Q: What are the target and the starting design?

A: The target is an HI0074-family nucleotidyltransferase substrate binding protein from Bacillales, possibly just one domain of it. The binder is a nanobody, and both chains are numbered sequentially.

Target: MDKDRLLEKLSNYERAQMRLYEATLINEEEPIIYDGVIQRFKFTFELSWKVMKVFLAYMGVTEPSSPRTTIKEAFAYGLIEDGETWIDMLIDRNKTSHLYDEAESKRIYDKIKCSYQPLLSRLYERLKEEINNLE

Starting design: QVQLQESGGGLVQAGGSLRLSCAASGYDLDDKDLGWYRQAPGKEREFVAAIDIVGDTNYADSVKGRFTISRDNAKNTVYLQMNSLKPEDTAVYYCAAKDVLRDGTPYWGQGTQVTVSS

Modelled complex:
């Protein structure tokens, strides 16, 4: 994998985390807003572990094949600092596939807004710094 | 250069099965929405199946229950398993890849002919 493909992945992740951030700025707490934020979270989280995977492979460290193993390797590398919260993100992302309960949707929405979105944005900034230093 | 290359088309009897493949080069599929479309002579290109990056699928009513879209991100490939084929499934089948986060037209493959004889 060459550097251009890594940069494409970073650009996709930049857009995803920005779209999620913008959704979390909406102050109305209605079910359609929860659904929109949760959908953007699912997409952004999926891209987050995939860009971390590509980065770790590009650096010659390892090529993890799952979200959980990627989070572990990213933490060991020092790419992310709060491995427990990242695992909580994974658990909550898995719950979004079968969300039938509005209270559970609200709980996940609140966690995204207060905890997960900042971590996803911080990962983008950290990856941008790491990749820029390769030039 | 981005290329999508379909394969697996051909002639098959009604009731038969085919598996179409679409491999990408110069373009990672694992963060794209993927789909299959088809075009019969004299008709407009029509939607057949789609799969998003989280694995959720959608199908045209005419193929639901008979066709299955899947993706193998490790092989950078999307598949269409076509079962219980009918003569009306005869068409050129195209794969498409779309970056949901970017404005623009999907990338298209060159197409593969599927012909279902009665």

Every structure and outcome here is a computer prediction of binding, not a measurement.

Q: How does the starting design sit on the target?

A: The prediction cannot place it with confidence. It serves as the reference, the best design so far, on which each mutant is built and against which it is judged.

Q: What does D30L, in the binder's CDR1, do?

A: It ranks worse. Leucine trades a negative charge for a hydrophobic side chain, but neither version has a reliable pose, so contacts cannot explain the drop.

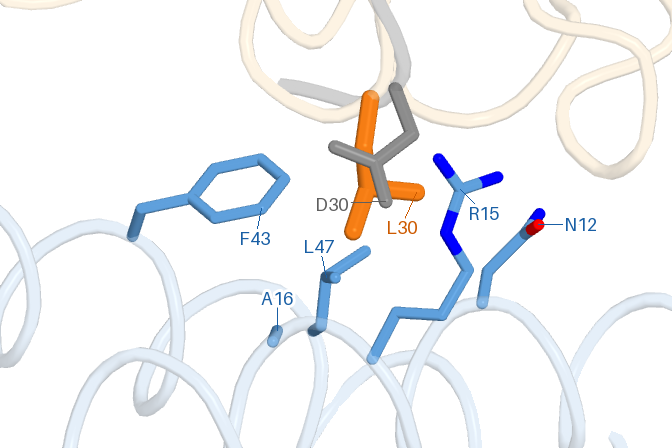
D30L near target Asn12, Phe43 and Leu47, with the old binder laid onto the new pose; in close-ups the old side chain is gray, the new one orange and target residues blue. Only one of the repeated predictions is pictured each time, with dashes for its possible hydrogen bonds; the text follows the consensus of the predictions, so the two can differ.

Q: What about L101G in CDR3?

A: This mutant ranks better and becomes the reference. The binder now takes a definite position against the target's helices, with Gly101 just grazing target Arg19. Glycine offers almost no contact, so the benefit may come from removing bulk or letting the loop bend differently.

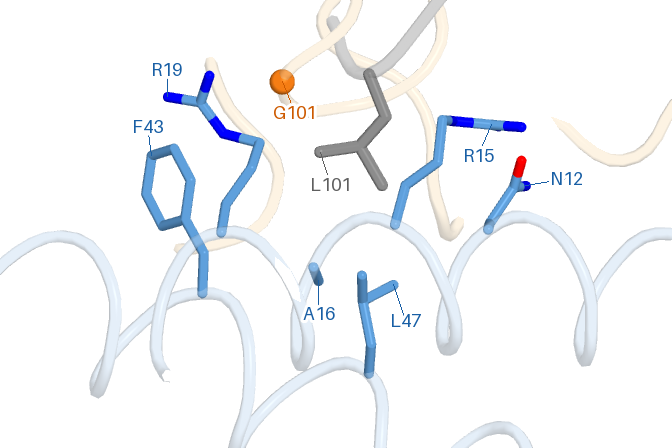
L101G with target Arg15, Ala16 and Arg19.

Q: And V54I in CDR2?

A: It ranks about the same, and valine stays. Val54 rests against target Lys42, Phe43 and Glu46, while isoleucine keeps only the first two. The extra carbon seems to be tolerated without adding anything.

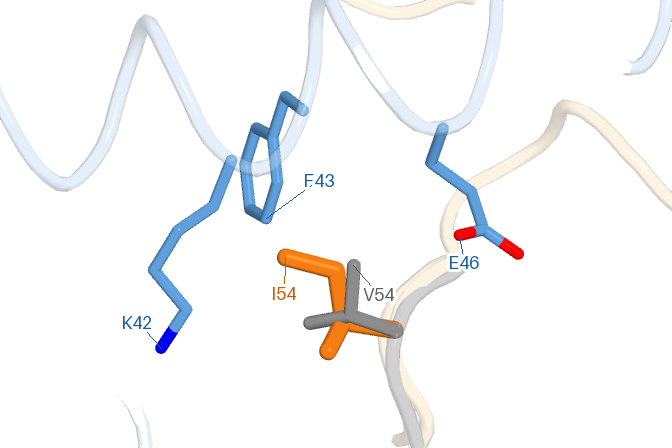
V54I with target Lys42, Phe43 and Glu46.

Q: Suppose D28E in CDR1 is combined with D52Y in CDR2?

A: The pair ranks far worse, and the pose becomes uncertain. In the reference, Asp28 lies against target Arg5 and Lys9 and forms salt bridges with both, while Asp52 sits on target Phe43. Glutamate keeps the charge but moves it outward, and tyrosine adds a large ring. Either could upset the fit.

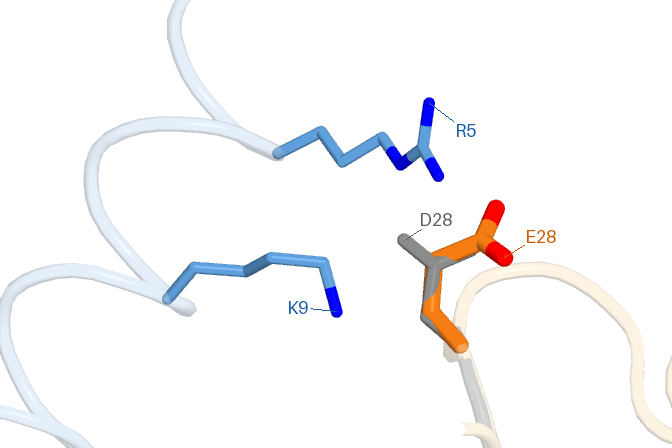
D28E with target Arg5 and Lys9, overlaid on the reference pose.

Q: How does D31L fare in CDR1?

A: Far worse, with no dependable placement left. Asp31 makes a salt bridge to target Lys9 and a hydrogen bond to target Asn12. Leucine's side chain can make neither, which suggests that this polar patch needs a polar partner.

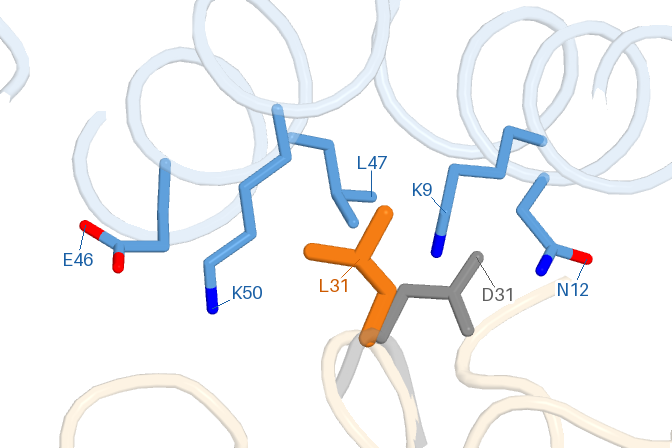
D31L with target Lys9, Asn12 and Lys50, overlaid on the reference pose.

Q: What happens with D30N in CDR1 plus V54Y in CDR2?

A: Together they rank far worse, and the binder no longer settles. Asp30 has a salt bridge to target Lys9 and a backbone hydrogen bond with target Lys50. Asparagine keeps the shape but loses the charge, while tyrosine may crowd the spot Val54 occupies by target Lys42, Phe43 and Glu46. The two effects cannot be separated.

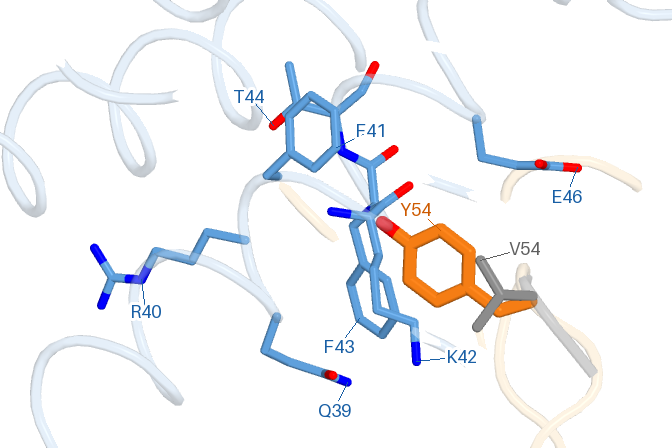
V54Y with target Lys42, Phe43 and Glu46, overlaid on the reference pose.

Q: What does D56E do in CDR2?

A: The ranking is essentially unchanged, so the reference stands. Both aspartate and glutamate form a salt bridge with target Lys42, whose long, flexible side chain can probably accommodate either length.

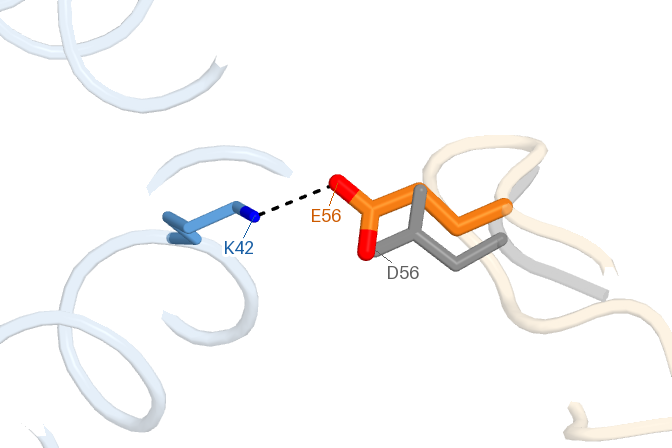
D56E with target Lys42.

Q: And I53N in CDR2 with R102Y in CDR3?

A: That mutant ranks worse and lacks a clear pose. Ile53 nestles against target Phe43, Glu46 and Leu47, a largely hydrophobic spot that asparagine should suit less well. Arg102 leans on target Arg15 despite their shared positive charge. Tyrosine would remove that repulsion, but its own effect is hidden in the pair.

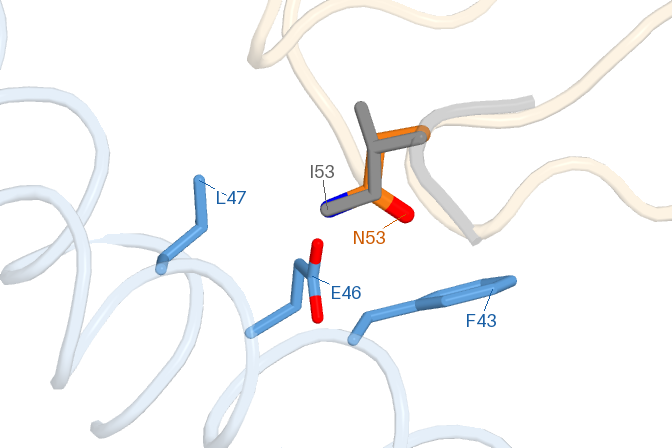
I53N with target Phe43, Glu46 and Leu47.

Q: What about D30V in CDR1 alongside D52I in CDR2?

A: These rank far worse, leaving the placement unresolved. Valine cannot keep Asp30's salt bridge to target Lys9. Isoleucine might seem a natural neighbour for target Phe43, which Asp52 touches, but it branches close to the backbone and may fit differently. Neither mutation can be blamed alone.

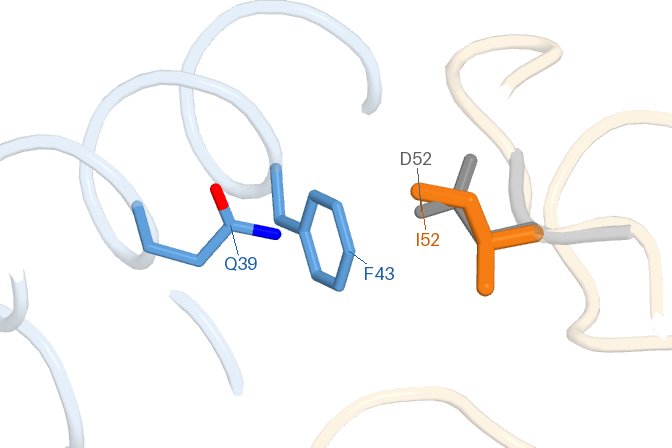
D52I with target Gln39 and Phe43, overlaid on the reference pose.

Q: How does D33F do in CDR1?

A: It ranks better and is carried forward. Asp33 has no consistent partner, whereas Phe33 packs against target Phe43, plausibly giving that ring a well-matched aromatic neighbour. The binder's Val54 and Val100 lose their contacts with Phe43, and Val100 gains a backbone hydrogen bond with target Arg15.

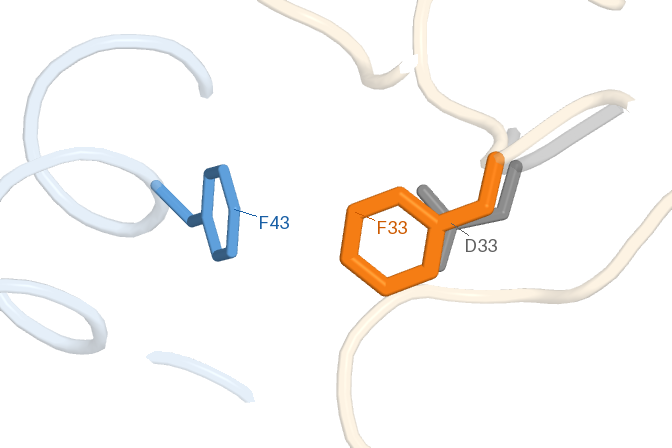
D33F with target Phe43.

Q: And D99N in CDR3?

A: The mutant ranks better, making it the new reference. Asp99 only brushes target Asn12 and Arg15, while Asn99 packs against Asn12. Shedding a charge that has no salt bridge may let the loop sit closer.

Other contacts shift too. Asp30 now packs against target Lys50, and Asp31 gains a backbone hydrogen bond with Asn12, though it also nears the like-charged target Glu8. Ile53 leaves target Phe43, Val100 leaves target Leu47, and Arg102's charge moves away from Arg15.

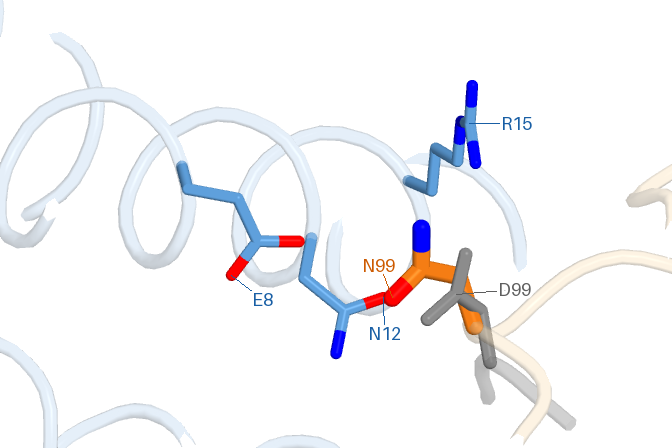
D99N with target Glu8, Asn12 and Arg15.

Q: What does I53S do in CDR2?

A: It ranks far worse, and confidence in the pose is lost. Ile53 packs against target Glu46 and Leu47, and serine is probably too small and polar to replace it. That agrees with the earlier pair containing I53N, and here the mutation acts alone.

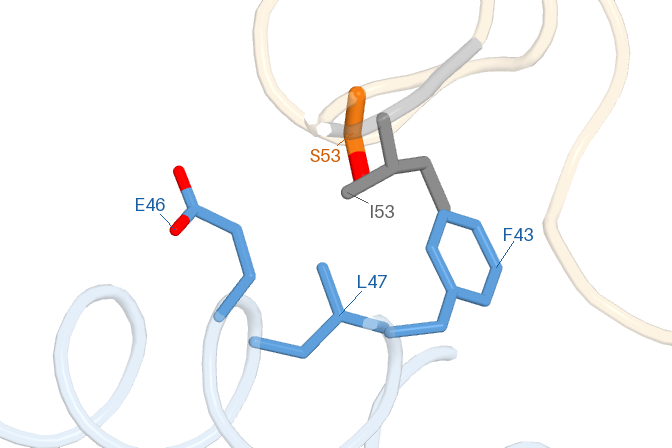
I53S with target Phe43, Glu46 and Leu47.

Q: And D52E, in the same loop?

A: This one ranks far worse. Asp52 sits against target Phe43, but Glu52 makes only glancing contact with it and target Gln39. The charge is the same, so length or geometry is the likely cause. A close fit for aspartate would also be consistent with the pairs containing D52Y and D52I.

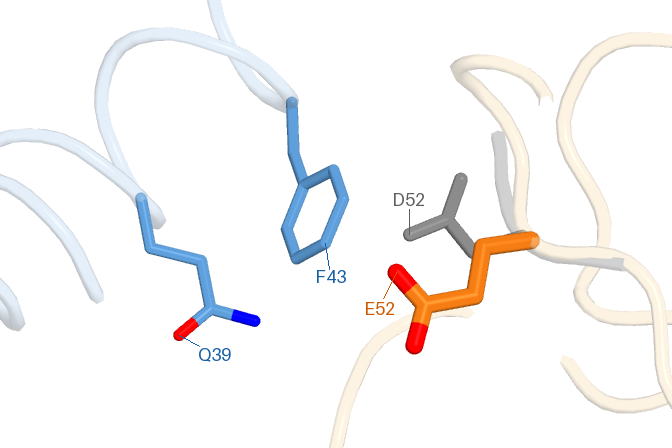
D52E with target Gln39 and Phe43.

Q: How about P106D in CDR3?

A: It ranks better and joins the reference. Neither proline nor aspartate here holds a contact with the target, and elsewhere Arg102's charge merely returns close to target Arg15. The contacts do not explain the gain, though releasing proline's backbone constraint might reshape the loop.

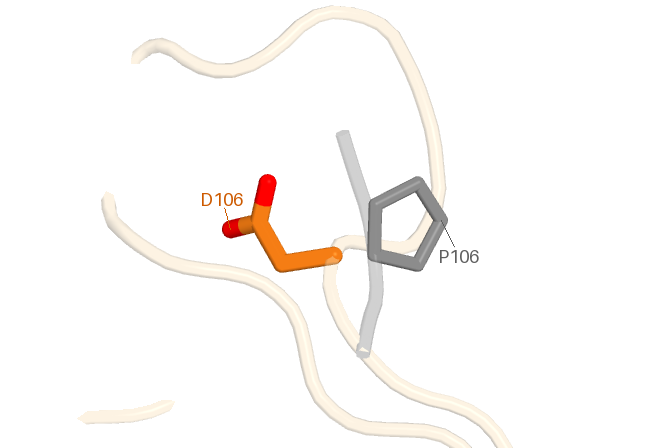
P106D, with no target residue close enough to be drawn.

Q: What if D56E in CDR2 comes with N99G in CDR3?

A: The combination ranks better, and both mutations are kept. Glu56 preserves the salt bridge to target Lys42. Gly99 gives up asparagine's packing and just skims target Asn12 and Arg15, while Arg102 gains packing against Arg15. D56E alone made little difference on an earlier reference, which hints at glycine, but N99G is never isolated. Position 99 may simply suit an uncharged residue more than aspartate.

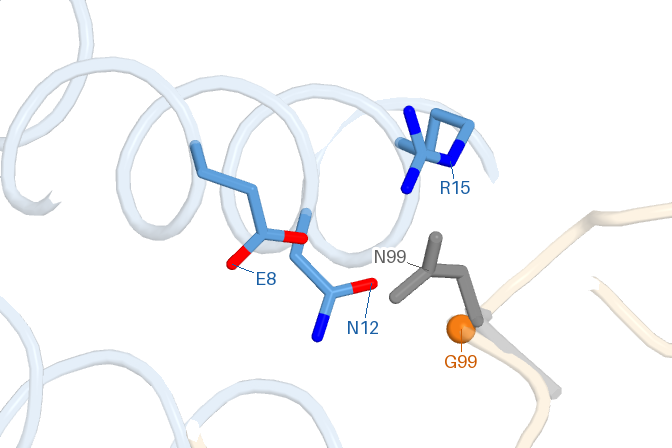
N99G with target Glu8, Asn12 and Arg15.

Q: What does D30V do by itself in CDR1?

A: It ranks far worse, and the pose is no longer trustworthy. The reference has Asp30's salt bridge to target Lys9 and its backbone hydrogen bond with target Lys50. Every mutant that removes this charge, through leucine, asparagine or valine, ranks lower, so the carboxylate probably helps anchor the loop.

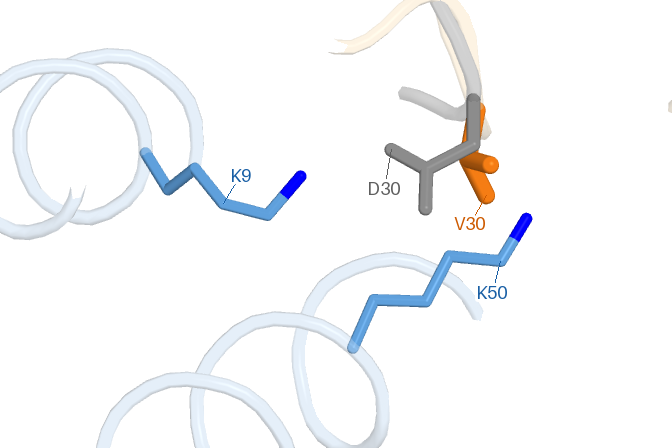
D30V with target Lys9 and Lys50, overlaid on the reference pose.

Q: Which design is best overall?

A: The one carrying D33F, D56E, D99G, L101G and P106D. It ranks far better than the start, and its predicted interface is confident.

Final design: QVQLQESGGGLVQAGGSLRLSCAASGYDLDDKFLGWYRQAPGKEREFVAAIDIVGETNYADSVKGRFTISRDNAKNTVYLQMNSLKPEDTAVYYCAAKGVGRDGTDYWGQGTQVTVSS

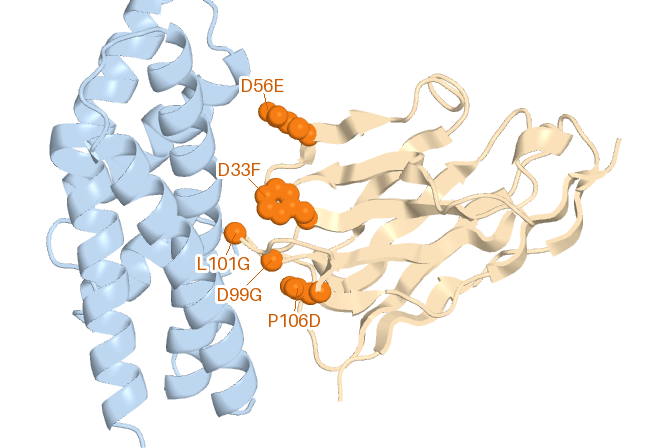
The whole final complex, with the target pale blue, the binder pale orange and side chains that differ from the start as orange spheres.

Q: So what does this target want from a binder?

A: The predictions favor acidic residues facing the target's positive charges. Binder Asp28, Asp30 and Asp31 surround target Lys9, with Asp28 also reaching Arg5 and Asp31 hydrogen bonding to Asn12. Aspartate or glutamate at binder position 56 pairs with target Lys42. Binder Tyr27 and Lys32 meet target Glu8 through packing and a salt bridge, although neither is varied.

Around target Phe43 and Leu47, they favor closely fitted packing from the binder: an aromatic ring at 33, the short aspartate at 52, isoleucine at 53, and valine or isoleucine at 54.

In CDR3, Val100 packs against target Asn12 and Ala16 and makes backbone hydrogen bonds with Asn12 and Arg15, while Arg102 rests on Arg15. The favored loop has an uncharged residue at 99, glycine at 101 and, for unclear reasons, aspartate at 106.

The clearest things to avoid are hydrophobic replacements for Asp30 or Asp31, a small polar residue at 53 and a longer acid at 52. Tyrosine at 54 or 102 and glutamate at 28 are suspect too, but appear only in pairs.